User: Which surface of Doc toxin, the death on curing protein from an Ignavibacteriales bacterium, does this minibinder cover?

Target: MKYKLVITYVAEKDIHEAALWYKNIRTNLGHEFIESIDSSIKLIQQLPESFPKVYKNIRRILLKRFPFGIFYLIDKKKKIILAVFHVSRDPRSWKTRVDS

Starting binder: DPELERILEEYNKVFFKVMEILERGEEISEEVKEELREVGRKLVDLFRRKIGEEEEAEDMSEYLESLRDVQAIQDMIAIIVFFIKYRLQ

Computed backbone of the complex, before any changes:
Amino acid sequence: MKYKLVITYVAEKDIHEAALWYKNIRTNLGHEFIESIDSSIKLIQQLPESFPKVYKNIRRILLKRFPFGIFYLIDKKKKIILAVFHVSRDPRSWKTRVDS
Amino acid sequence: DPELERILEEYNKVFFKVMEILERGEEISEEVKEELREVGRKLVDLFRRKIGEEEEAEDMSEYLESLRDVQAIQDMIAIIVFFIKYRLQ
Repeated sequence: MKYKLVITYVAEKDIHEAALWYKNIRTNLGHEFIESIDSSIKLIQQLPESFPKVYKNIRRILLKRFPFGIFYLIDKKKKIILAVFHVSRDPRSWKTRVDS
Repeated sequence: DPELERILEEYNKVFFKVMEILERGEEISEEVKEELREVGRKLVDLFRRKIGEEEEAEDMSEYLESLRDVQAIQDMIAIIVFFIKYRLQ
């Protein structure tokens, strides 16, 4: 492994709280959220420099079915440090981009 | 940090307002975008006070004010929060 993934305790807490929130809406939704997070993290680990920078050295990947983004950076020691955050998406903009 | 938590609660209120508008198929008004920028301004101010990097804070502020897309503004809010949390570790 070329890059070391670092999930901070703050990021783990944010992920856990979001998963609990979705679980309270519908039981399976919490698991689906966690699976979406895990899939996105695997993509970051496999292709850490492939996602677009949104500000300076910060990159972002959007979850497909949840209004969240994973924001991450690669530090000088090849550590991947990430955060998870609520971001709104226009469903019509997403469908148009996918069809294109 | 109780101040960061208070600002994030404000963000969540605007976030859900934005989600409601988008679910109705409506466009986000400039007034709502300004509500988001106001949250961003509070976060830059918090970054300035807690981290003390004046030049970086000015760069964040200028970039934030230049953004016109609601998603871009939210991305910048997320990034400022990331910097605050990462720098305070």

Advisor: It covers a largely hydrophobic patch of strands around target F71 and F85, plus the loops carrying target Y55 and S88. Binder helix 4 lies across the patch, with helices 1 and 3 contributing at the edges. All structures and outcomes here come from computation, not measurement.

User: What does the swap I79W in helix 4 do?

Advisor: Predicted affinity is far lower. Binder I79 nestles among target V54, Y55, I58 and F71, and with tryptophan the binder has no reliable placement. The double ring is probably too bulky for this space.

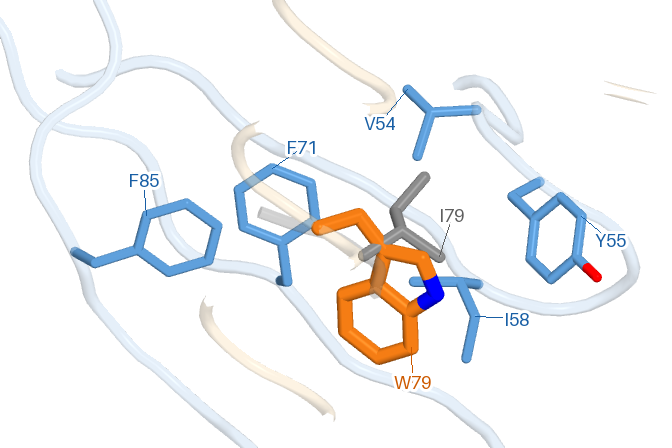
I79W beside target V54, Y55, I58 and F71, with the old side chain gray, the new one orange and target residues blue. Each close-up shows one of several predicted models, with close polar atoms joined by dashes; the discussion ignores those that don't recur across predictions.

User: And a smaller residue there, I79D?

Advisor: The predicted effect is strongly negative, and no dependable complex emerges. Aspartate would put a charge among the hydrophobic groups surrounding isoleucine, where shedding its water is likely costly.

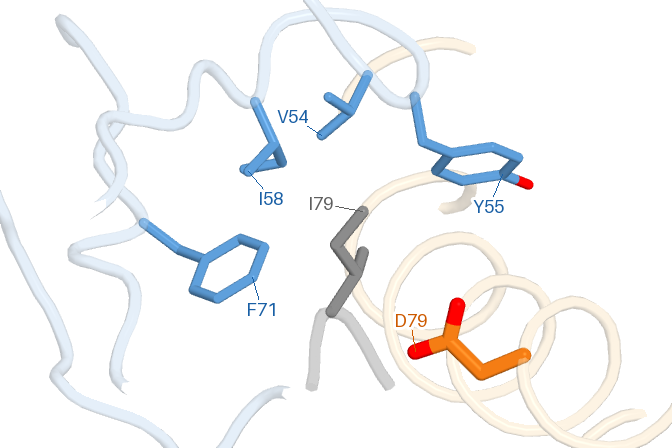
I79D overlaid on the earlier complex, with target V54, Y55, I58 and F71.

User: What about F82P, a turn further along?

Advisor: It is predicted to diminish binding greatly. Binder F82 reaches target I58, F71, Y72, L73 and I81 through A83, whereas the variant cannot be placed with confidence. Proline removes the ring and may also distort helix 4.

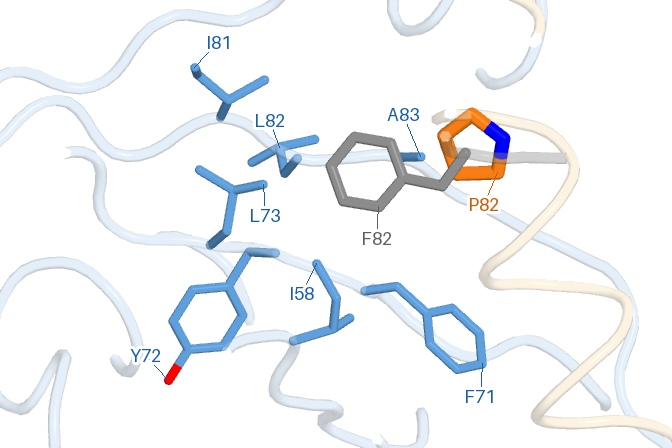
F82P superimposed on the earlier complex, near target I58, F71, L73 and L82.

User: How do D59E, V81I, K85V and Y86S fare together?

Advisor: Predicted affinity is much lower. Binder E59 gains a salt bridge to target K56, and binder I81 still meets target F85. However, V85 gives up the salt bridge to target D14, S86 loses target I81, and helix 1 loses its contact with target F85 and its hydrogen bond to H86. That loosening may matter, but no single swap can be blamed.

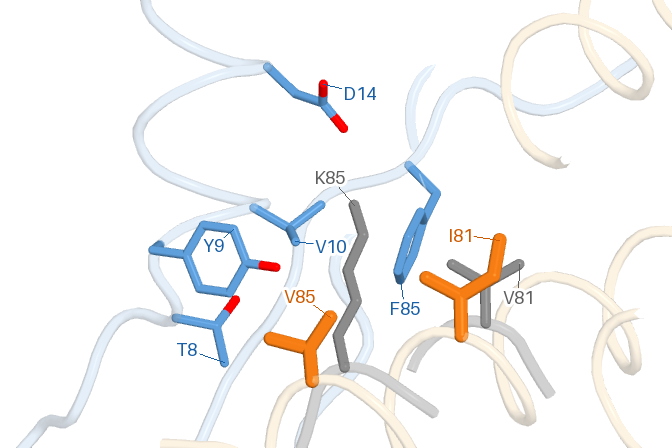
K85V and V81I with target T8, V10, D14 and F85.

User: What happens with L22F in helix 1?

Advisor: Predicted affinity is about unchanged, so the starting design remains the current lead. Leucine only grazes the target's S88 loop, while phenylalanine rests against S88 through P91. Binder Q71 loses its hydrogen bond to that loop, perhaps offsetting the added contact.

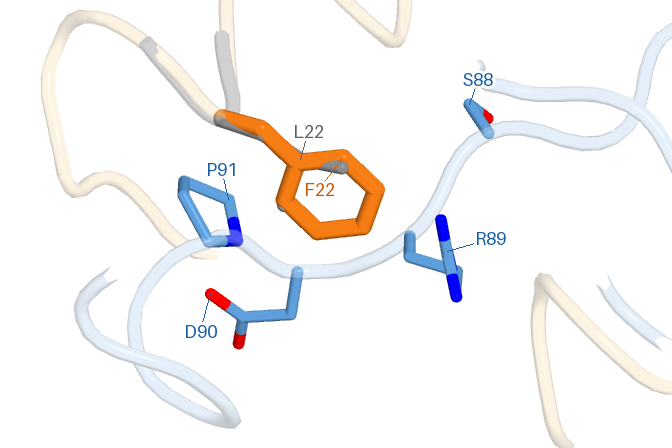
L22F alongside target S88, R89, D90 and P91.

User: And Y63V in helix 3?

Advisor: The predicted effect is negative. Tyrosine lies against target Y55 and hydrogen-bonds to the backbone of target V54; valine keeps only the Y55 contact. The lost bond need not be the cause, since a short, beta-branched side chain may simply suit this helical position poorly.

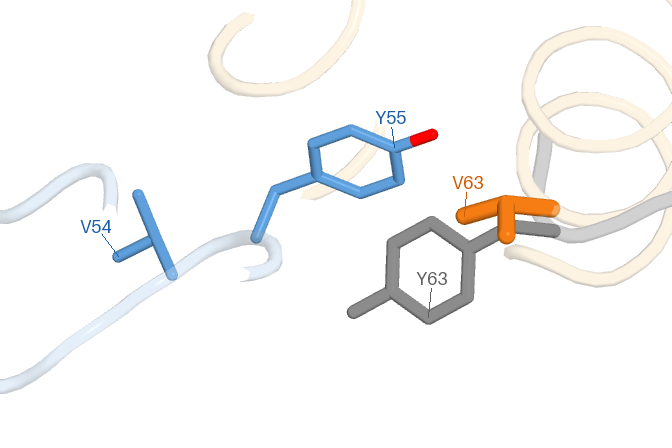
Y63V next to target V54 and Y55.

User: Back in helix 4, what does A78W do?

Advisor: This swap is predicted to diminish binding sharply. Alanine sits against target F71 and F85, and tryptophan leaves the binder's placement uncertain. A methyl group probably lets the helix approach those rings closely.

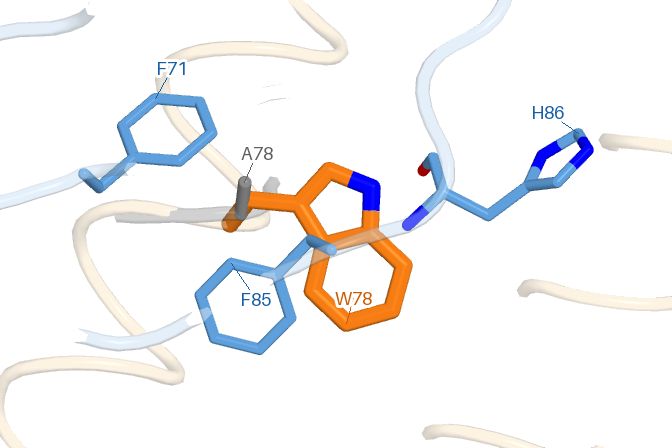
A78W with target F71, F85 and H86.

User: How about Q74L in the same helix?

Advisor: Predicted affinity is far lower. Glutamine hydrogen-bonds to both the backbone and side chain of target S88, which leucine's side chain cannot do. The binder shifts, its L8 and Y11 leave target F85, and Y11 loses its bond to target H86. Glutamine seems to keep the interface aligned.

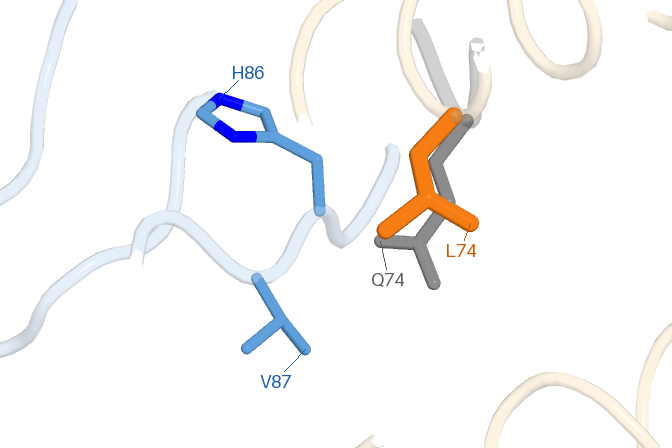
Q74L near target H86 and V87, with the old binder overlaid on the new arrangement.

User: What comes of combining L22R, Q71I, I79L and F82D?

Advisor: The step has a strongly negative predicted effect, with no trustworthy bound structure. Q71I removes a hydrogen-bond partner for target S88, and F82D puts charge into a hydrophobic patch. Either could hurt, but neither is separable from the accompanying swaps.

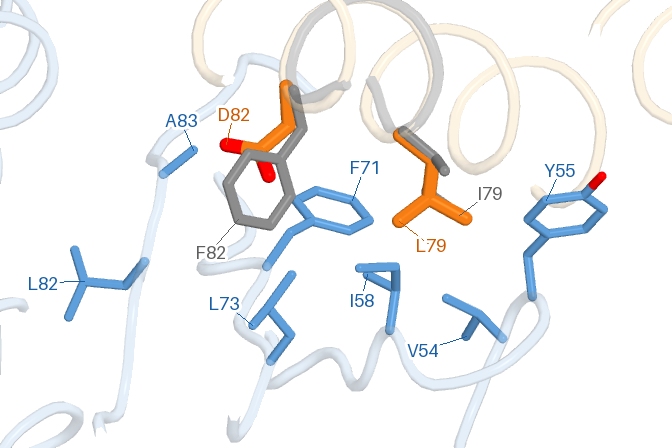
F82D and I79L laid over the earlier complex, with target Y55, I58, F71 and L82.

User: And I79N alone?

Advisor: Predicted affinity is again much lower, and the binder finds no convincing position. Asparagine is neutral and near isoleucine in size, so the target pocket around I58 appears to need hydrophobic character as well as fit.

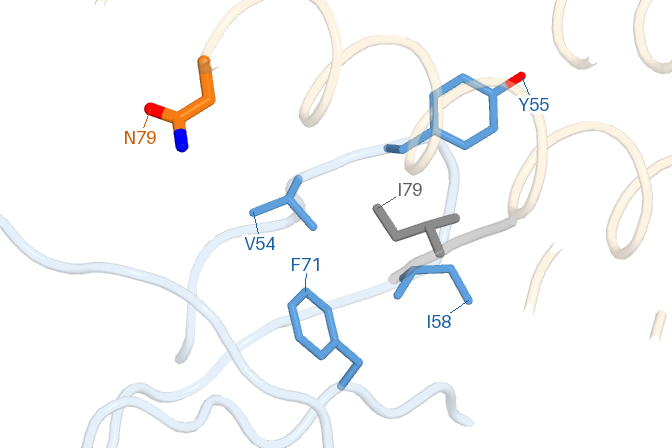
I79N overlaid on the earlier complex, among target V54, Y55, I58 and F71.

User: What does K85Q do near the end of helix 4?

Advisor: The predicted effect is roughly neutral, and the swap is not kept. Glutamine retains contact with target V10 but loses lysine's salt bridge to target D14. Binder Y63 also loses its hydrogen bond, and binder F82 its contact with target F71. The bridge looks dispensable.

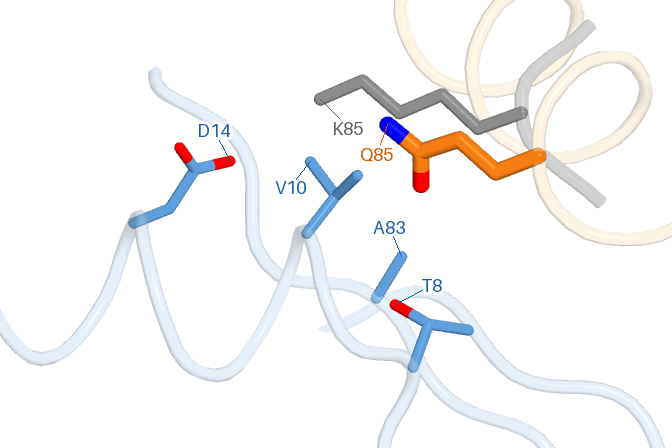
K85Q with target T8, V10, D14 and A83.

User: What about Y63E?

Advisor: It is predicted to boost binding, and this variant becomes the current lead. Like valine, glutamate keeps contact with target Y55 without the bond to target V54. Here, though, binder E56 gains a hydrogen bond to target Y55 and a salt bridge to target K56, while binder F82 loses target F71. The benefit may come indirectly, from helix 3 pairing better with this loop.

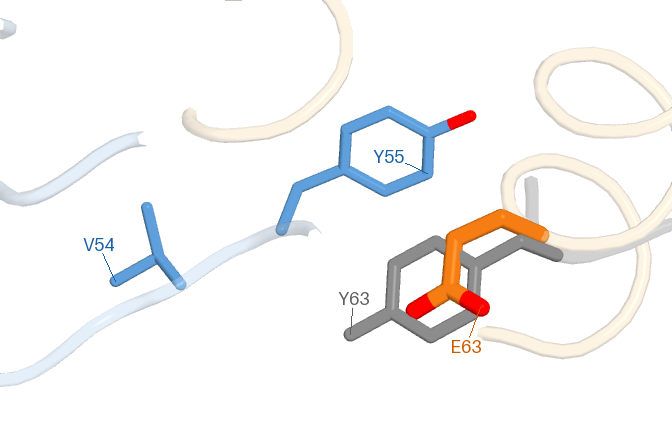
Y63E beside target V54 and Y55.

User: On that background, how does F15I in helix 1 fare?

Advisor: Predicted affinity is lower. Phenylalanine spans target P67, H86, V87 and S88, while isoleucine reaches only S88. The broad ring probably covers this surface better.

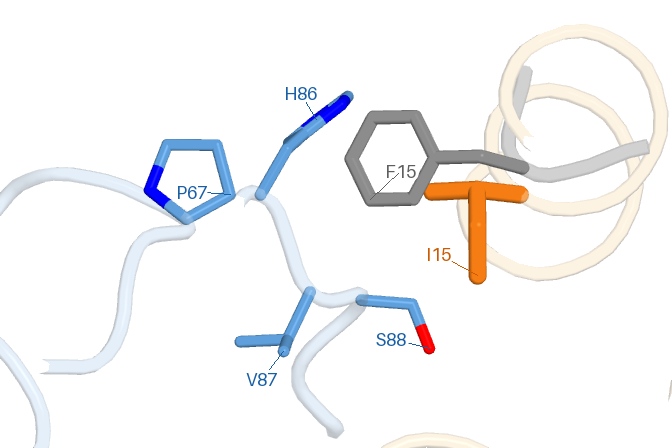
F15I with target P67, H86, V87 and S88.

User: And V44I, L46M, I73L and Y86E together?

Advisor: Their predicted effect is positive, and all four join the current lead. Binder positions 44 and 46 in helix 2 and 73 in helix 4 make no lasting target contact, before or after. Y86E trades contact with target I81 for a light brush against V10. Binder D75 gains target V54, binder I79 loses target F71, and binder F82 exchanges target I58 and L73 for V10. These mixed changes neither explain the gain nor single out a swap.

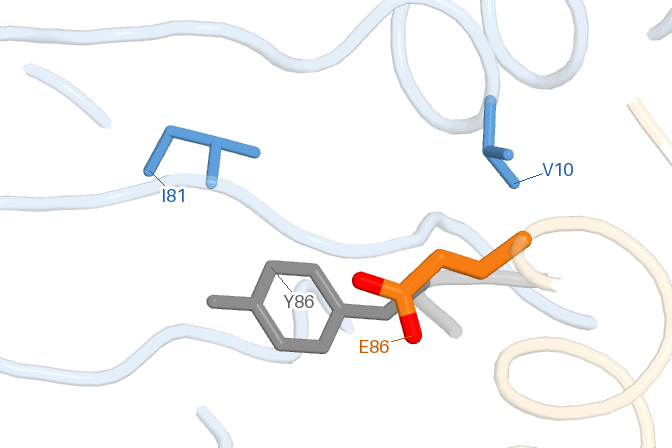
Y86E near target V10 and I81.

User: What does Q71D do in helix 4?

Advisor: It is predicted to diminish binding. Glutamine hydrogen-bonds to the backbone of target S88, whereas aspartate, shorter and lacking a donor, hardly reaches the loop. That may explain the decline, along with lost contacts from binder E56 to target K56 and binder I79 to target V54.

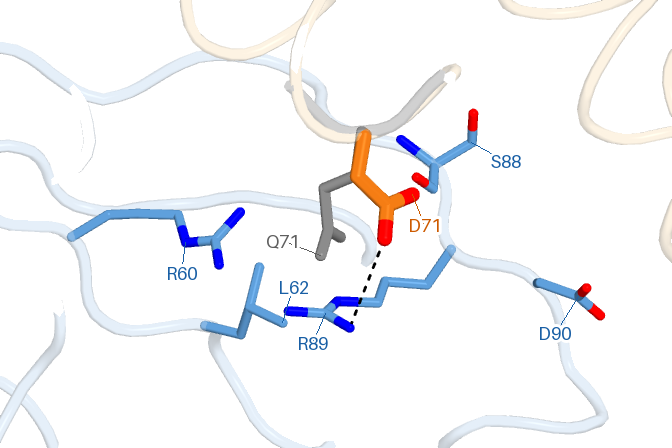
Q71D with target R60, S88 and R89.

User: How about V18H, D59V, F82A and Q89A?

Advisor: Predicted affinity is far lower, and the complex cannot be modelled reliably. Binder V18 and Q89 only skim the target, but D59 forms a salt bridge with target K56, and F82 rests on target V10, L82 and A83. Removing that charge and ring is a plausible cause, though this step isolates neither.

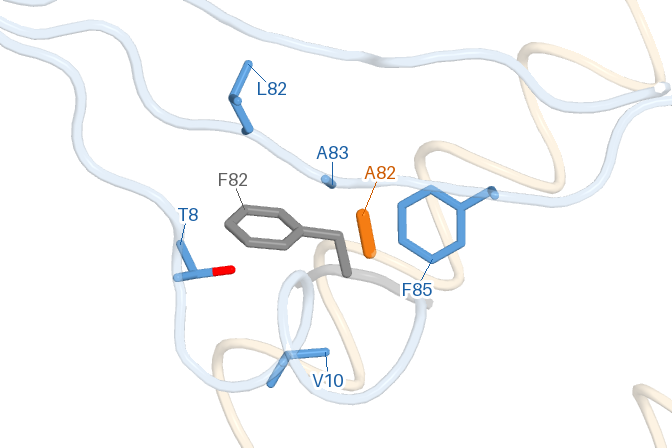
F82A beside target V10, L82, A83 and F85.

User: What happens with N12I in helix 1?

Advisor: Predicted affinity is higher, and the swap enters the current lead. Asparagine scarcely meets target H86, while isoleucine settles against it, probably extending the nonpolar face of helix 1. Binder D59 also fits more closely against target K56, though binder D75 is less snug against target R60.

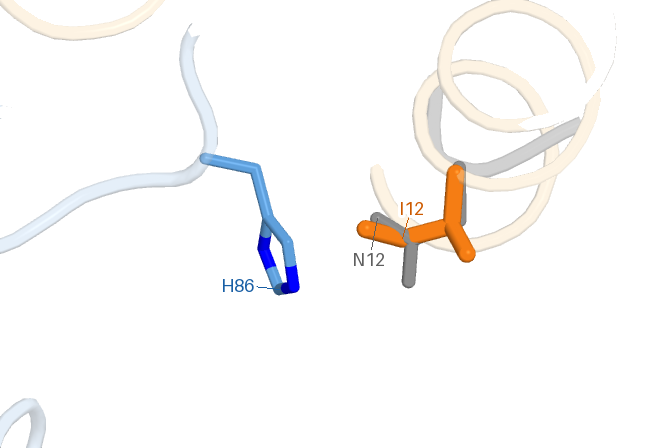
N12I next to target H86.

User: And A78F?

Advisor: The predicted effect is strongly negative. Phenylalanine keeps alanine's contacts with target F71 and F85 and adds V87, but the binder shifts. Its L8 and Y11 lose target F85, and Y11 loses its bond to target H86. As with tryptophan, bulk here seems to disrupt the wider fit.

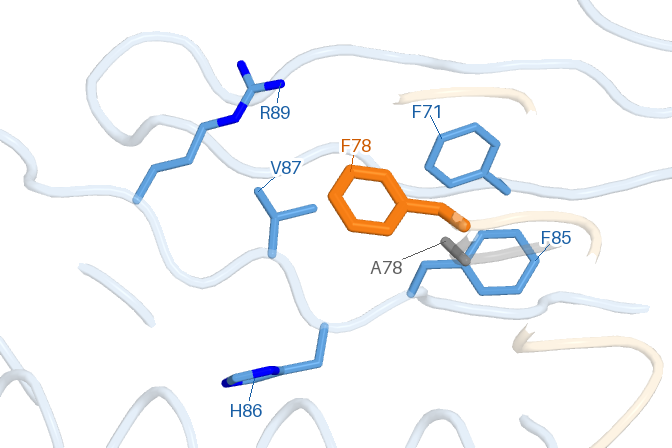
A78F among target F71, F85, H86 and V87.

User: What do M60I, Q71R, Q74F and V81I do together?

Advisor: They are predicted to diminish binding greatly, leaving no credible docked arrangement. In the current lead, binder M60 brushes target Y55, V81 meets target F85, and both glutamines hydrogen-bond to target S88. Given Q74L, losing Q74 is a reasonable suspect, although the other swaps may contribute.

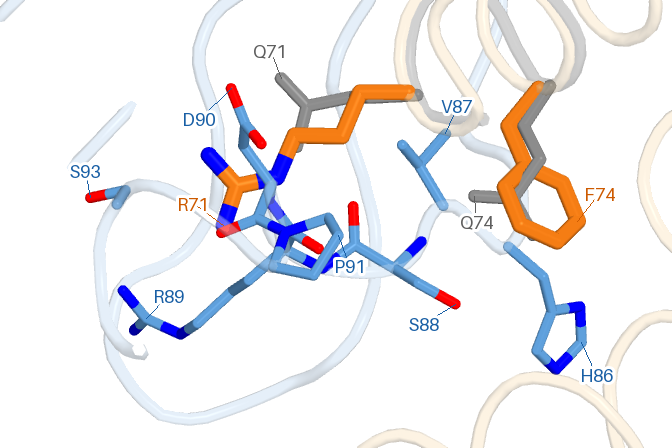
Q71R and Q74F superimposed on the earlier complex, with target V87, S88, R89 and D90.

User: Which design comes out best overall?

Advisor: The current lead, carrying N12I, V44I, L46M, Y63E, I73L and Y86E. Its predicted affinity is far higher than the starting design's, and its interface is modelled with confidence.

Final binder: DPELERILEEYIKVFFKVMEILERGEEISEEVKEELREVGRKLIDMFRRKIGEEEEAEDMSEELESLRDVQALQDMIAIIVFFIKERLQ

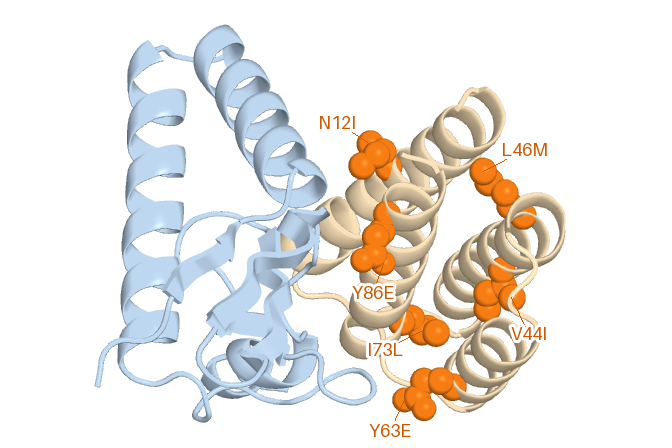
The whole final complex, with the target pale blue, the binder pale orange and side chains that differ from the start as orange spheres.

User: What does this target want from a binder?

Advisor: The predictions favor a closely fitted hydrophobic face on binder helix 4: small A78 against target F71 and F85, medium-sized I79 against target V54, Y55 and I58, and a large nonpolar residue such as F82 beside target L82 and A83. They also favor binder Q74 and Q71, whose amides hydrogen-bond to target S88.

On helix 1, they favor aromatic F15 and nonpolar I12 near target H86, with binder L8 and Y11 staying on target F85. On helix 3, they favor acidic E56, D59 and E63 facing target Y55 and K56. Binder positions 22 and 85 appear more tolerant.

The swaps to avoid, on these predictions, put bulk at binder position 78, a polar or oversized residue at 79, proline at 82, valine at 63 or isoleucine at 15, or remove the hydrogen bonds from 71 and 74.